Designing an antibody against the ribonuclease P protein

How does an antibody grip a surface crowded with arginines? Their charged tips are costly to take out of water unless they find new partners, and their long, flexible stems need something to rest against. That is the problem at this site on the ribonuclease P protein component from Actinomycetes, which spans helices, strands and loops.

The target sequence: MLDADHRLRDPDSFRAASRRGQRAGSRMIVTHLLLPDEQQVLGVSGNPAQVGFVVSKAVGVAVVRNRVKRRLRHALRERITLLPSGAVLVVRAQPGAATASYPELVAELDRCLQRVGVASERRLEAR

The starting antibody Fv: VH: QVQLVQSGAEVKKPGSSVKVSCKASGYTFSRYGISWVRQAPGQGLEYLGIIYPLFGTPNYNEKFKGRVTITADKSTSTAYMELSSLRSEDTAVYYCAREDVPLSFGSPGLYVWGQGTMVTVSS VL: DVVMTQSPLSLPVTLGQPASISCRSSQSLQDSFGDNYLYWFQQRPGQSPRRLIYKASNRDSGVPDRFSGSGSGTDFTLKISRVEAEDVGVYYCMQDFDSPITFGQGTKLEIK

Computed backbone of the complex, before any changes:
């Protein structure tokens, strides 16, 4: 489970990521990644990366939507360290996520994360 | 420069297995997915599966599930594709391919290709 | 699986004339934000495929501007405004919107 420090709560940041972020889509997931402002040399300690999830009614009934959201949140937990400090990630479930197995959902998340640039050389830290 | 260099041609008997290697250079191997695609003589392209080395989780085309194993060795920057229970229909050129750099204005898909590995299955 | 259907499968063309290749998918390749996950490849005899177009209409670096892609949803087209001798080969469309990745059957372009 993602801890509270990584939970996206700010509507303005959510809209900014959705509108100006890099986007990668698939039948199951769309990801948006908004990088922190230019000049990360702000001298101010970076905030933890923020992650938000969107699971619309098109995905299914409440039980299905809650299951999909829980699965995506769980899969993201092991991937949160790939996000740069100050980044905003929005993960949107698409209707195809409702019938996916967990391994399929994880593979699609990884594909979409790679495509928005989460894994670029500039953003990976030594671990 | 980014390169994918594959192992040499192989001749196999039906029922055996083949393991093709794909050595990557010119980039940070762990950060890009490696896909495998094959092409039977005179035929079109067919996807086998992918691995993302950073995450270690492969995803397979269901057609080949149970026969194909895709792995990655980050210490040698090498991906592998192993196909078991070979049949004559598995005779093909096998390609590895990598997705493009994500920050180059959204050019995903299979941009960098290996040179191909001919696998011939004959009795 | 998403079925990708190319037309025509054989395309003889006179040098200097336009060529057009159609690709149709069995389901929409468009995400909720309007991007289409459709790609075009050229394969010359004895060579690996070379990507020409990504996301339906974006030409890769080093691809001549006589190549253009268009379409959305389930209907896509690759056009060559003036065919040159080096354009001979097999052209494939591909989708990576839904797993597994699937390719069209290929269109063999020849100079007549």
């Amino acid at each position: 489970m993602l801890d509270a420090d990584h939970r996206l709560r700010d509507p303005d940041s959510f809209r900014a990521a959705s509108r100006r972020g890099q986007r990668a889509g698939s039948r199951m997931i769309v990801t948006h990644l908004l990088l922190p402002d230019e000049q990360q040399v702000l001298g101010v300690s970076g905030n933890p990366a923020q992650v938000g999830f969107v699971v619309s009614k098109a995905v299914g009934v409440a039980v299905v939507r809650n299951r999909v959201k829980r699965r995506l949140r769980h899969a993201l937990r092991e991937r949160i360290t790939l996000l740069p400090s100050g980044a905003v990630l929005v993960v949107r479930a698409q209707p195809g996520a409702a019938t996916a197995s967990y391994p399929e959902l994880v593979a699609e998340l990884d594909r979409c994360l790679q495509r928005v640039g989460v894994a670029s050389e500039r953003r990976l830290e030594a671990r | 420069q980014v390169q994918l260099v594959q192992s040499g041609a192989e001749v196999k008997k039906p029922g055996s297995s083949v393991k093709v290697s794909c050595k990557a250079s010119g980039y940070t191997f762990s950060r890009y997915g490696i896909s495998w695609v094959r092409q039977a003589p005179g035929q079109g392209l067919e996807y086998l599966g992918i691995i993302y080395p950073l995450f270690g989780t492969p995803n397979y085309n269901e057609k080949f599930k149970g026969r194909v194993t895709i792995t990655a060795d980050k210490s040698t920057s090498t991906a592998y594709m192993e196909l078991s229970s070979l049949r004559s229909e598995d005779t093909a050129v096998y390609y590895c391919a990598r997705e493009d750099v994500p920050l180059s204005f959204g050019s995903p898909g299979l941009y960098v290709w290996g040179q191909g590995t001919m696998v011939t299955v004959s009795s | 699986d998403v079925v990708m259907t190319q037309s025509p499968l054989s395309l003889p063309v006179t040098l200097g004339q336009p060529a057009s290749i159609s690709c149709r998918s069995s389901q929409s390749l468009q995400d909720s934000f309007g991007d289409n996950y459709l790609y075009w490849f050229q394969q010359r005899p004895g060579q690996s495929p070379r990507r020409l177009i990504y996301k339906a209409s974006n030409r890769d670096s080093g691809v001549p501007d006589r190549f253009s892609g268009s379409g959305s949803g389930t209907d896509f087209t690759l056009k060559i405004s003036r065919v040159e001798a080096e354009d001979v080969g097999v052209y494939y469309c591909m989708q990576d919107f839904d797993s597994p990745i699937t390719f069209g059957q290929g269109t063999k372009l020849e100079i007549k």

Every structure and change in binding described here comes from computation, with nothing measured at the bench. The prefixes H: and L: mark the antibody's heavy and light chains, unprefixed residues belong to the target, and numbering is sequential along each chain. Each mutant is made from the best design so far, called the template, and compared with it.

Give me a call on L:Y37→F with L:F97→R: keep, cut, or indifferent?

Result: Cut; predicted binding worsens. In the template, L:Y37 hydrogen-bonds to the backbone of G25, while L:F97 lies along G25, S26 and R27. The mutant cannot be placed reliably on the target. Losing the hydroxyl could hurt, as could bringing a positive charge near R27, and we cannot separate the two.

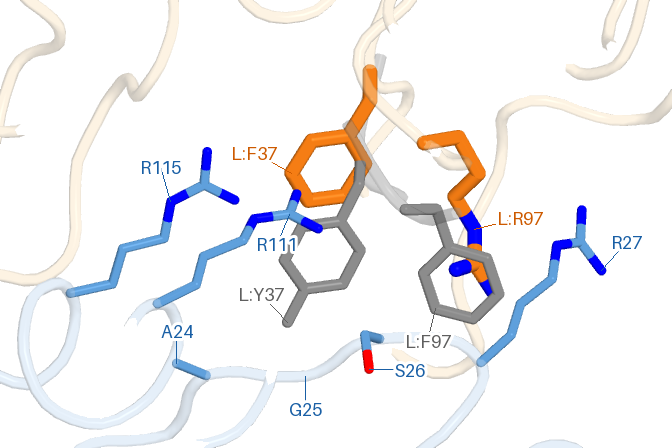
L:Y37→F and L:F97→R near G25, S26 and R27, with old side chains gray, new ones orange and target residues blue. Each close-up shows one of several predicted models, with close polar atoms joined by dashes; the text goes by what most predictions agree on, which may be fewer bonds.

Does L:F33→Y with L:D98→S compromise recognition of the target?

Result: No, predicted recognition improves, and this becomes the template. The ring at L:33 still rests against R23, V30 and H32, and although its backbone hydrogen bond to R23 goes, the tyrosine now hydrogen-bonds to H32 and R92. L:S98 replaces a salt bridge to R27 with a hydrogen bond. Either mutation could carry the gain.

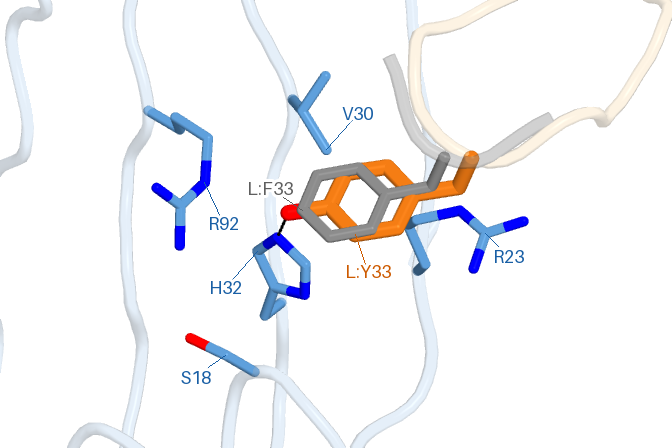
L:F33→Y beside R23, V30, H32 and R92.

Is binding increased, decreased, or unchanged by L:F97→Q alone?

Result: Greatly decreased, in the prediction. The phenylalanine covers G25 through R27 while its backbone hydrogen-bonds to R27 and R111; with glutamine, no trustworthy pose emerges. Glutamine has the same backbone groups, so the ring probably supplies packing that holds them in place.

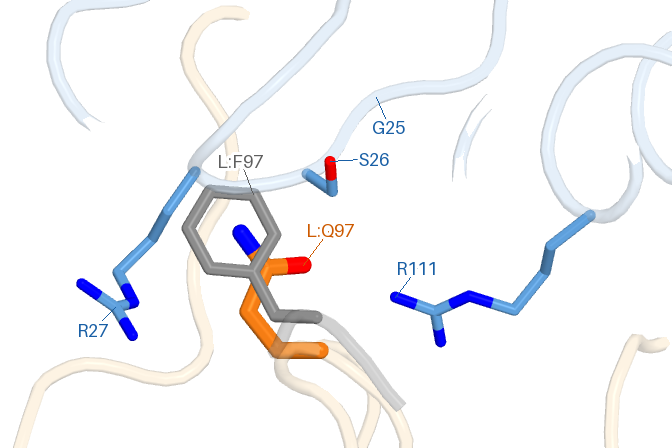
L:F97→Q beside G25, S26, R27 and R111.

What is your call on H:V101→S, H:L103→K and L:Y33→R: keep, cut, or indifferent?

Result: Cut; modelled binding worsens. L:R33 gives up the tyrosine's contacts with V30, H32 and R92 and sets its charge beside R23. The heavy-chain positions lose faint contacts with Q114 and E121, and H:T28 loses its hydrogen bond to E121. Repulsion and lost ring packing are plausible causes, though neither is isolated.

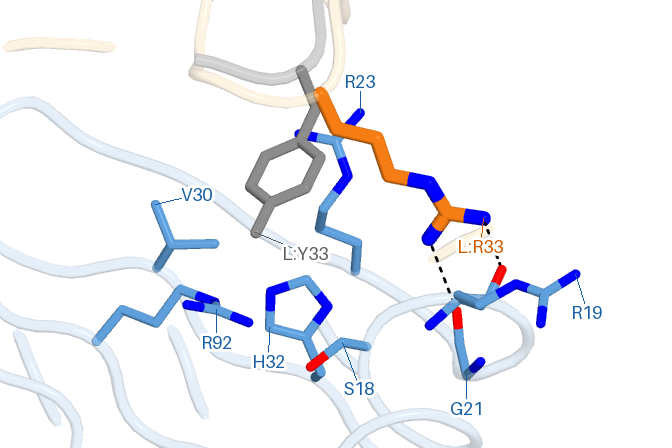
L:Y33→R among R23, V30, H32 and R92.

Does H:S104→R compromise recognition?

Result: No, computed recognition improves, and the arginine joins the template. The serine has no consistent partner, and the arginine only grazes Q22. Nearby, however, H:P102 settles against R115 and V116, so the benefit may come indirectly, through the way the third heavy-chain loop sits.

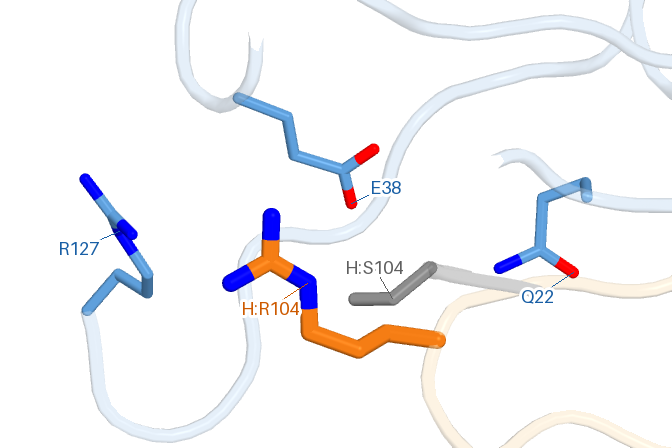
H:S104→R with Q22, E38 and R127, the old binder overlaid on the new pose.

How would you classify binding after H:S30→N with L:S32→D: increased, decreased, or unchanged?

Result: Essentially unchanged in the model, so the template stays. Either residue at H:30 just brushes Q114. L:D32 gains a salt bridge to R92 and closer contact with Q94, but L:Y33 loses its hydrogen bond to R92 and L:D31 its salt bridge to R23. The gains and losses seem to cancel.

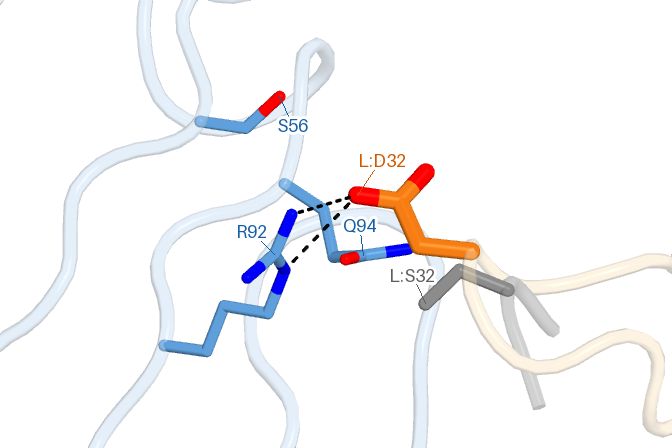
L:S32→D near S56, R92 and Q94.

Keep, cut, or indifferent: H:Y52→F, H:P102→V and L:S99→L?

Result: Keep; predicted binding improves, and all three enter the template. H:V102 forms a backbone-to-backbone hydrogen bond with R115, perhaps because valine has the amide hydrogen that proline lacks. L:L99 lies against E108 and R111, which serine hardly reaches, and its backbone hydrogen-bonds to E108. H:F52 retains contact with R111 and Q114 and also meets D110. The credit belongs to the set.

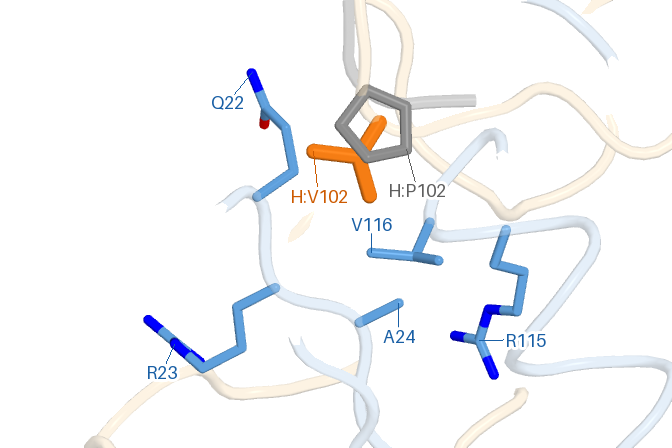
H:P102→V beside Q22, A24, R115 and V116.

Does going back by H:F52→Y and H:V102→P compromise recognition?

Result: Yes, predicted recognition is compromised. Proline loses the backbone bond and packing with R115, and tyrosine no longer touches D110. Because L:L99 is still present, at least one of the two heavy-chain residues matters in its own right, and the template retains both.

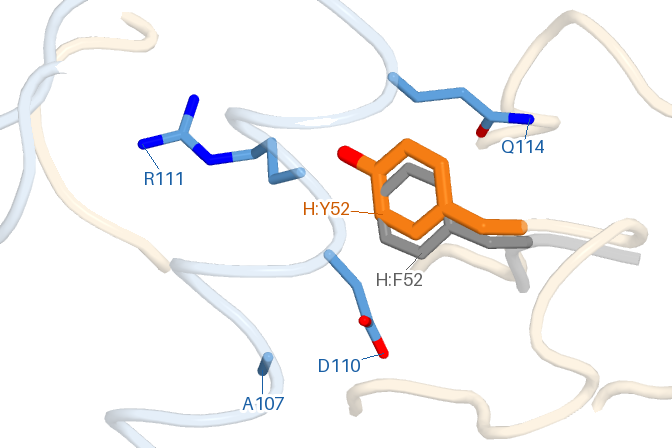
H:F52→Y near D110, R111 and Q114.

Do H:R31→M and L:Y33→F leave binding increased, decreased, or unchanged?

Result: About unchanged, as computed, and neither is adopted. Methionine still lies against A119 and S120, giving up a hydrogen bond to A119 and a salt bridge to E125 while gaining a backbone bond to Q114. L:F33 preserves the ring packing without the bonds to H32 and R92. Unless the mutations offset each other, packing may matter more at these positions than the polar tips do.

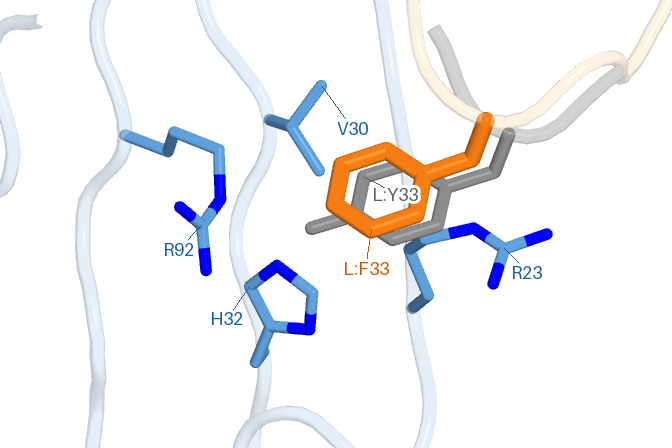
L:Y33→F with R23, V30, H32 and R92.

Give me a call on H:G33→V, H:F52→Y and L:D96→W: keep, cut, or indifferent?

Result: Cut; predicted binding worsens sharply. In the template, L:D96 forms a salt bridge with R115, H:G33 sits at the edge of Q114, and H:F52 rests on the same helix. The mutant has no dependable pose to inspect. Removing a charge partner while adding bulk could disrupt this region, but that is inference.

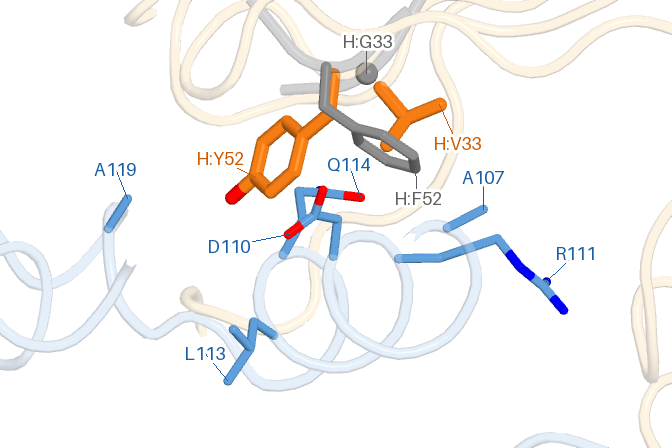
H:G33→V and H:F52→Y near D110, R111 and Q114, the mutant overlaid on the template's pose.

Is recognition compromised by H:Y32→H?

Result: No, modelled recognition is about the same, and the tyrosine stays. It only skims Q114 and S120, whereas histidine touches and hydrogen-bonds to E125. A bond at the rim of the site may be worth little more than the bonds to water it replaces.

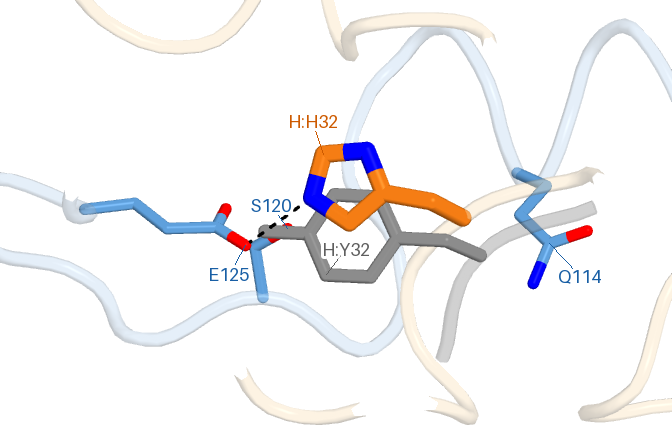
H:Y32→H with Q114, S120 and E125.

Increased, decreased, or unchanged: what do H:P53→T and H:L103→R do to binding?

Result: Increased, by prediction, and both pass into the template. Proline has no stable contact, but H:T53 hydrogen-bonds to Q114 through backbone and side chain, and the backbones of H:S30 and H:R31 join in as H:F52 loses touch with that glutamine. H:R103 meets Q22 more loosely than leucine does. The network around Q114 is the likelier explanation, although the threonine is not tested alone.

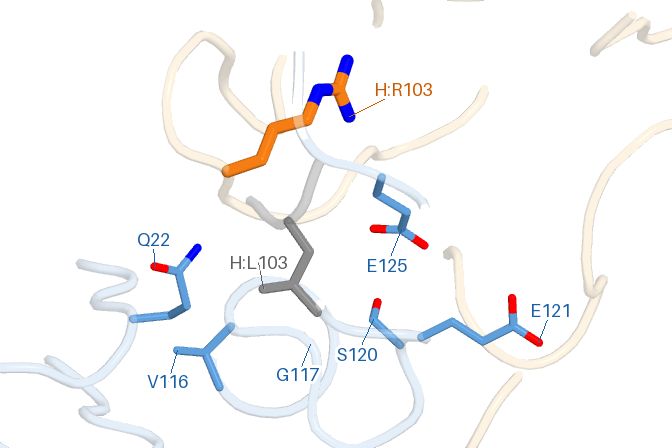
H:L103→R with Q22, V116, E121 and E125.

Would you keep, cut, or shrug at H:F105→M with L:L99→Y?

Result: Cut; computed binding worsens. L:Y99 stays against R111 but loses leucine's packing and backbone bond with E108, and L:F97 loses its backbone bond to R111. H:105 goes from no regular contact to a glancing one with R127. The tyrosine may fit this helix less well than leucine, though the methionine could contribute.

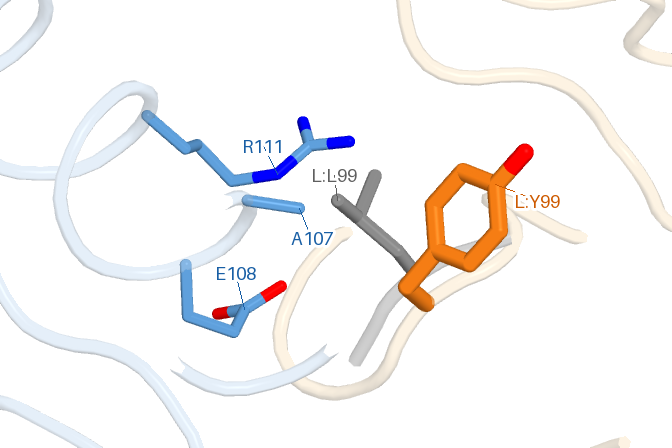
L:L99→Y beside A107, E108 and R111.

Does H:V101→L compromise recognition of the target?

Result: No, predicted recognition is essentially unaffected, and valine remains. Both side chains rest on R115 and G117, with minor contact shifts elsewhere. The position seems to accept the extra carbon without profiting from it.

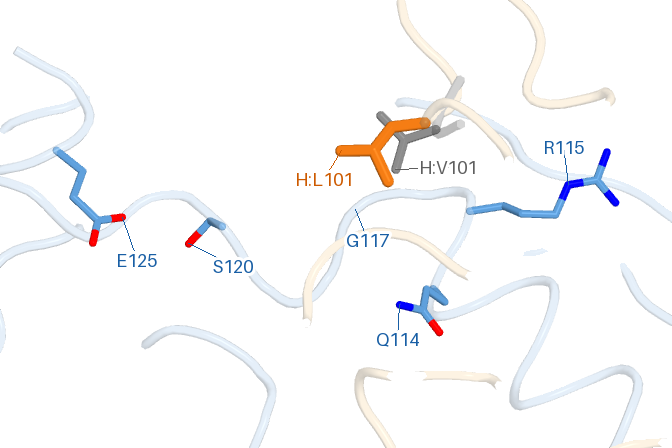
H:V101→L near Q114, R115 and G117.

How do you classify H:F52→Y with H:V101→E: binding increased, decreased, or unchanged?

Result: Decreased in the model, so the template stands. Both positions keep their partners, D110 and R111 for H:52, and R115 and G117 for H:101, so the local contacts do not explain the drop. Glutamate gains no salt bridge to R115 and may pay for partial burial. Farther away, L:S98 and L:L99 lose hydrogen bonds to R27 and E108, even as H:R103 gains contacts.

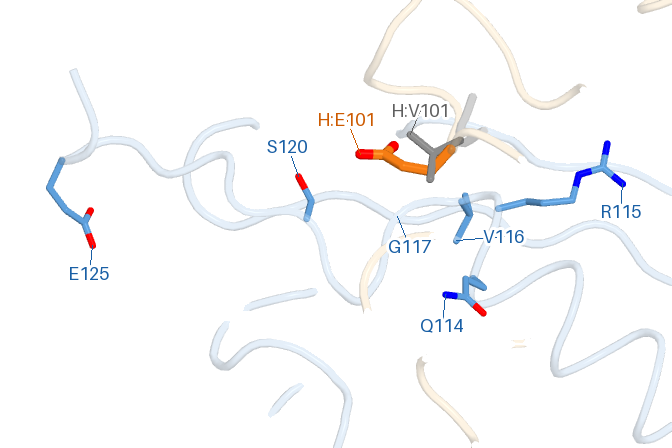
H:V101→E near R115, V116 and G117.

The best design overall is therefore the template that takes in H:P53→T and H:L103→R, on top of H:Y52→F, H:P102→V, H:S104→R, L:F33→Y, L:D98→S and L:S99→L. It is predicted to bind far better than the start, with a confidently modelled interface.

Its sequence: VH: QVQLVQSGAEVKKPGSSVKVSCKASGYTFSRYGISWVRQAPGQGLEYLGIIFTLFGTPNYNEKFKGRVTITADKSTSTAYMELSSLRSEDTAVYYCAREDVVRRFGSPGLYVWGQGTMVTVSS VL: DVVMTQSPLSLPVTLGQPASISCRSSQSLQDSYGDNYLYWFQQRPGQSPRRLIYKASNRDSGVPDRFSGSGSGTDFTLKISRVEAEDVGVYYCMQDFSLPITFGQGTKLEIK

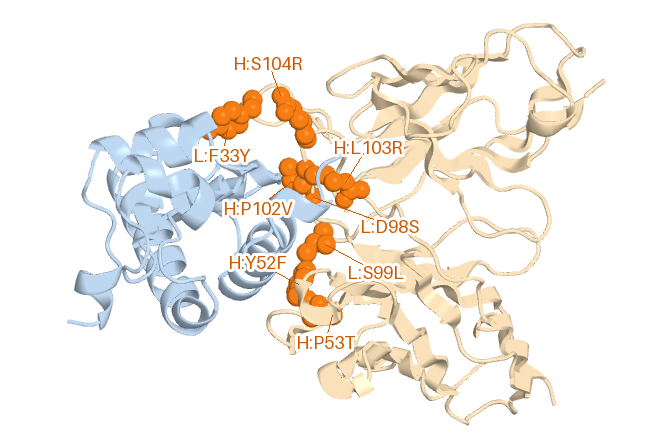
The final complex, with the target pale blue, the binder pale orange and side chains that differ from the start as orange spheres.

So what does this target want? Along its strands and adjoining loop, the predictions favor aromatic rings: phenylalanine at L:97 against S26 and R27, the clearest single preference, and tyrosine or phenylalanine at L:33 against R23, V30 and H32. The favored designs also keep L:Y37 bonded to G25 and acids facing the arginines, L:D31 and L:D35 at R23, and L:D96 and H:E99 at R115.

Along the helix from A107 to R115, they favor nonpolar packing from H:F52, H:F55, L:L99 and valine or leucine at H:101. They also favor hydrogen-bonding residues in place of prolines, with H:T53 at Q114 and the backbone of H:V102 at R115, though these gains come in combinations. Arginine at H:104 helps despite little direct contact.

The predictions argue against losing the L:97 ring and, less certainly because other mutations come along, against arginine at L:33, bulk at H:33 or L:96, tyrosine at H:52 or L:99, and polar residues at H:101. They give no reason to chase an extra salt bridge or hydrogen bond that sits at the rim or displaces an existing one.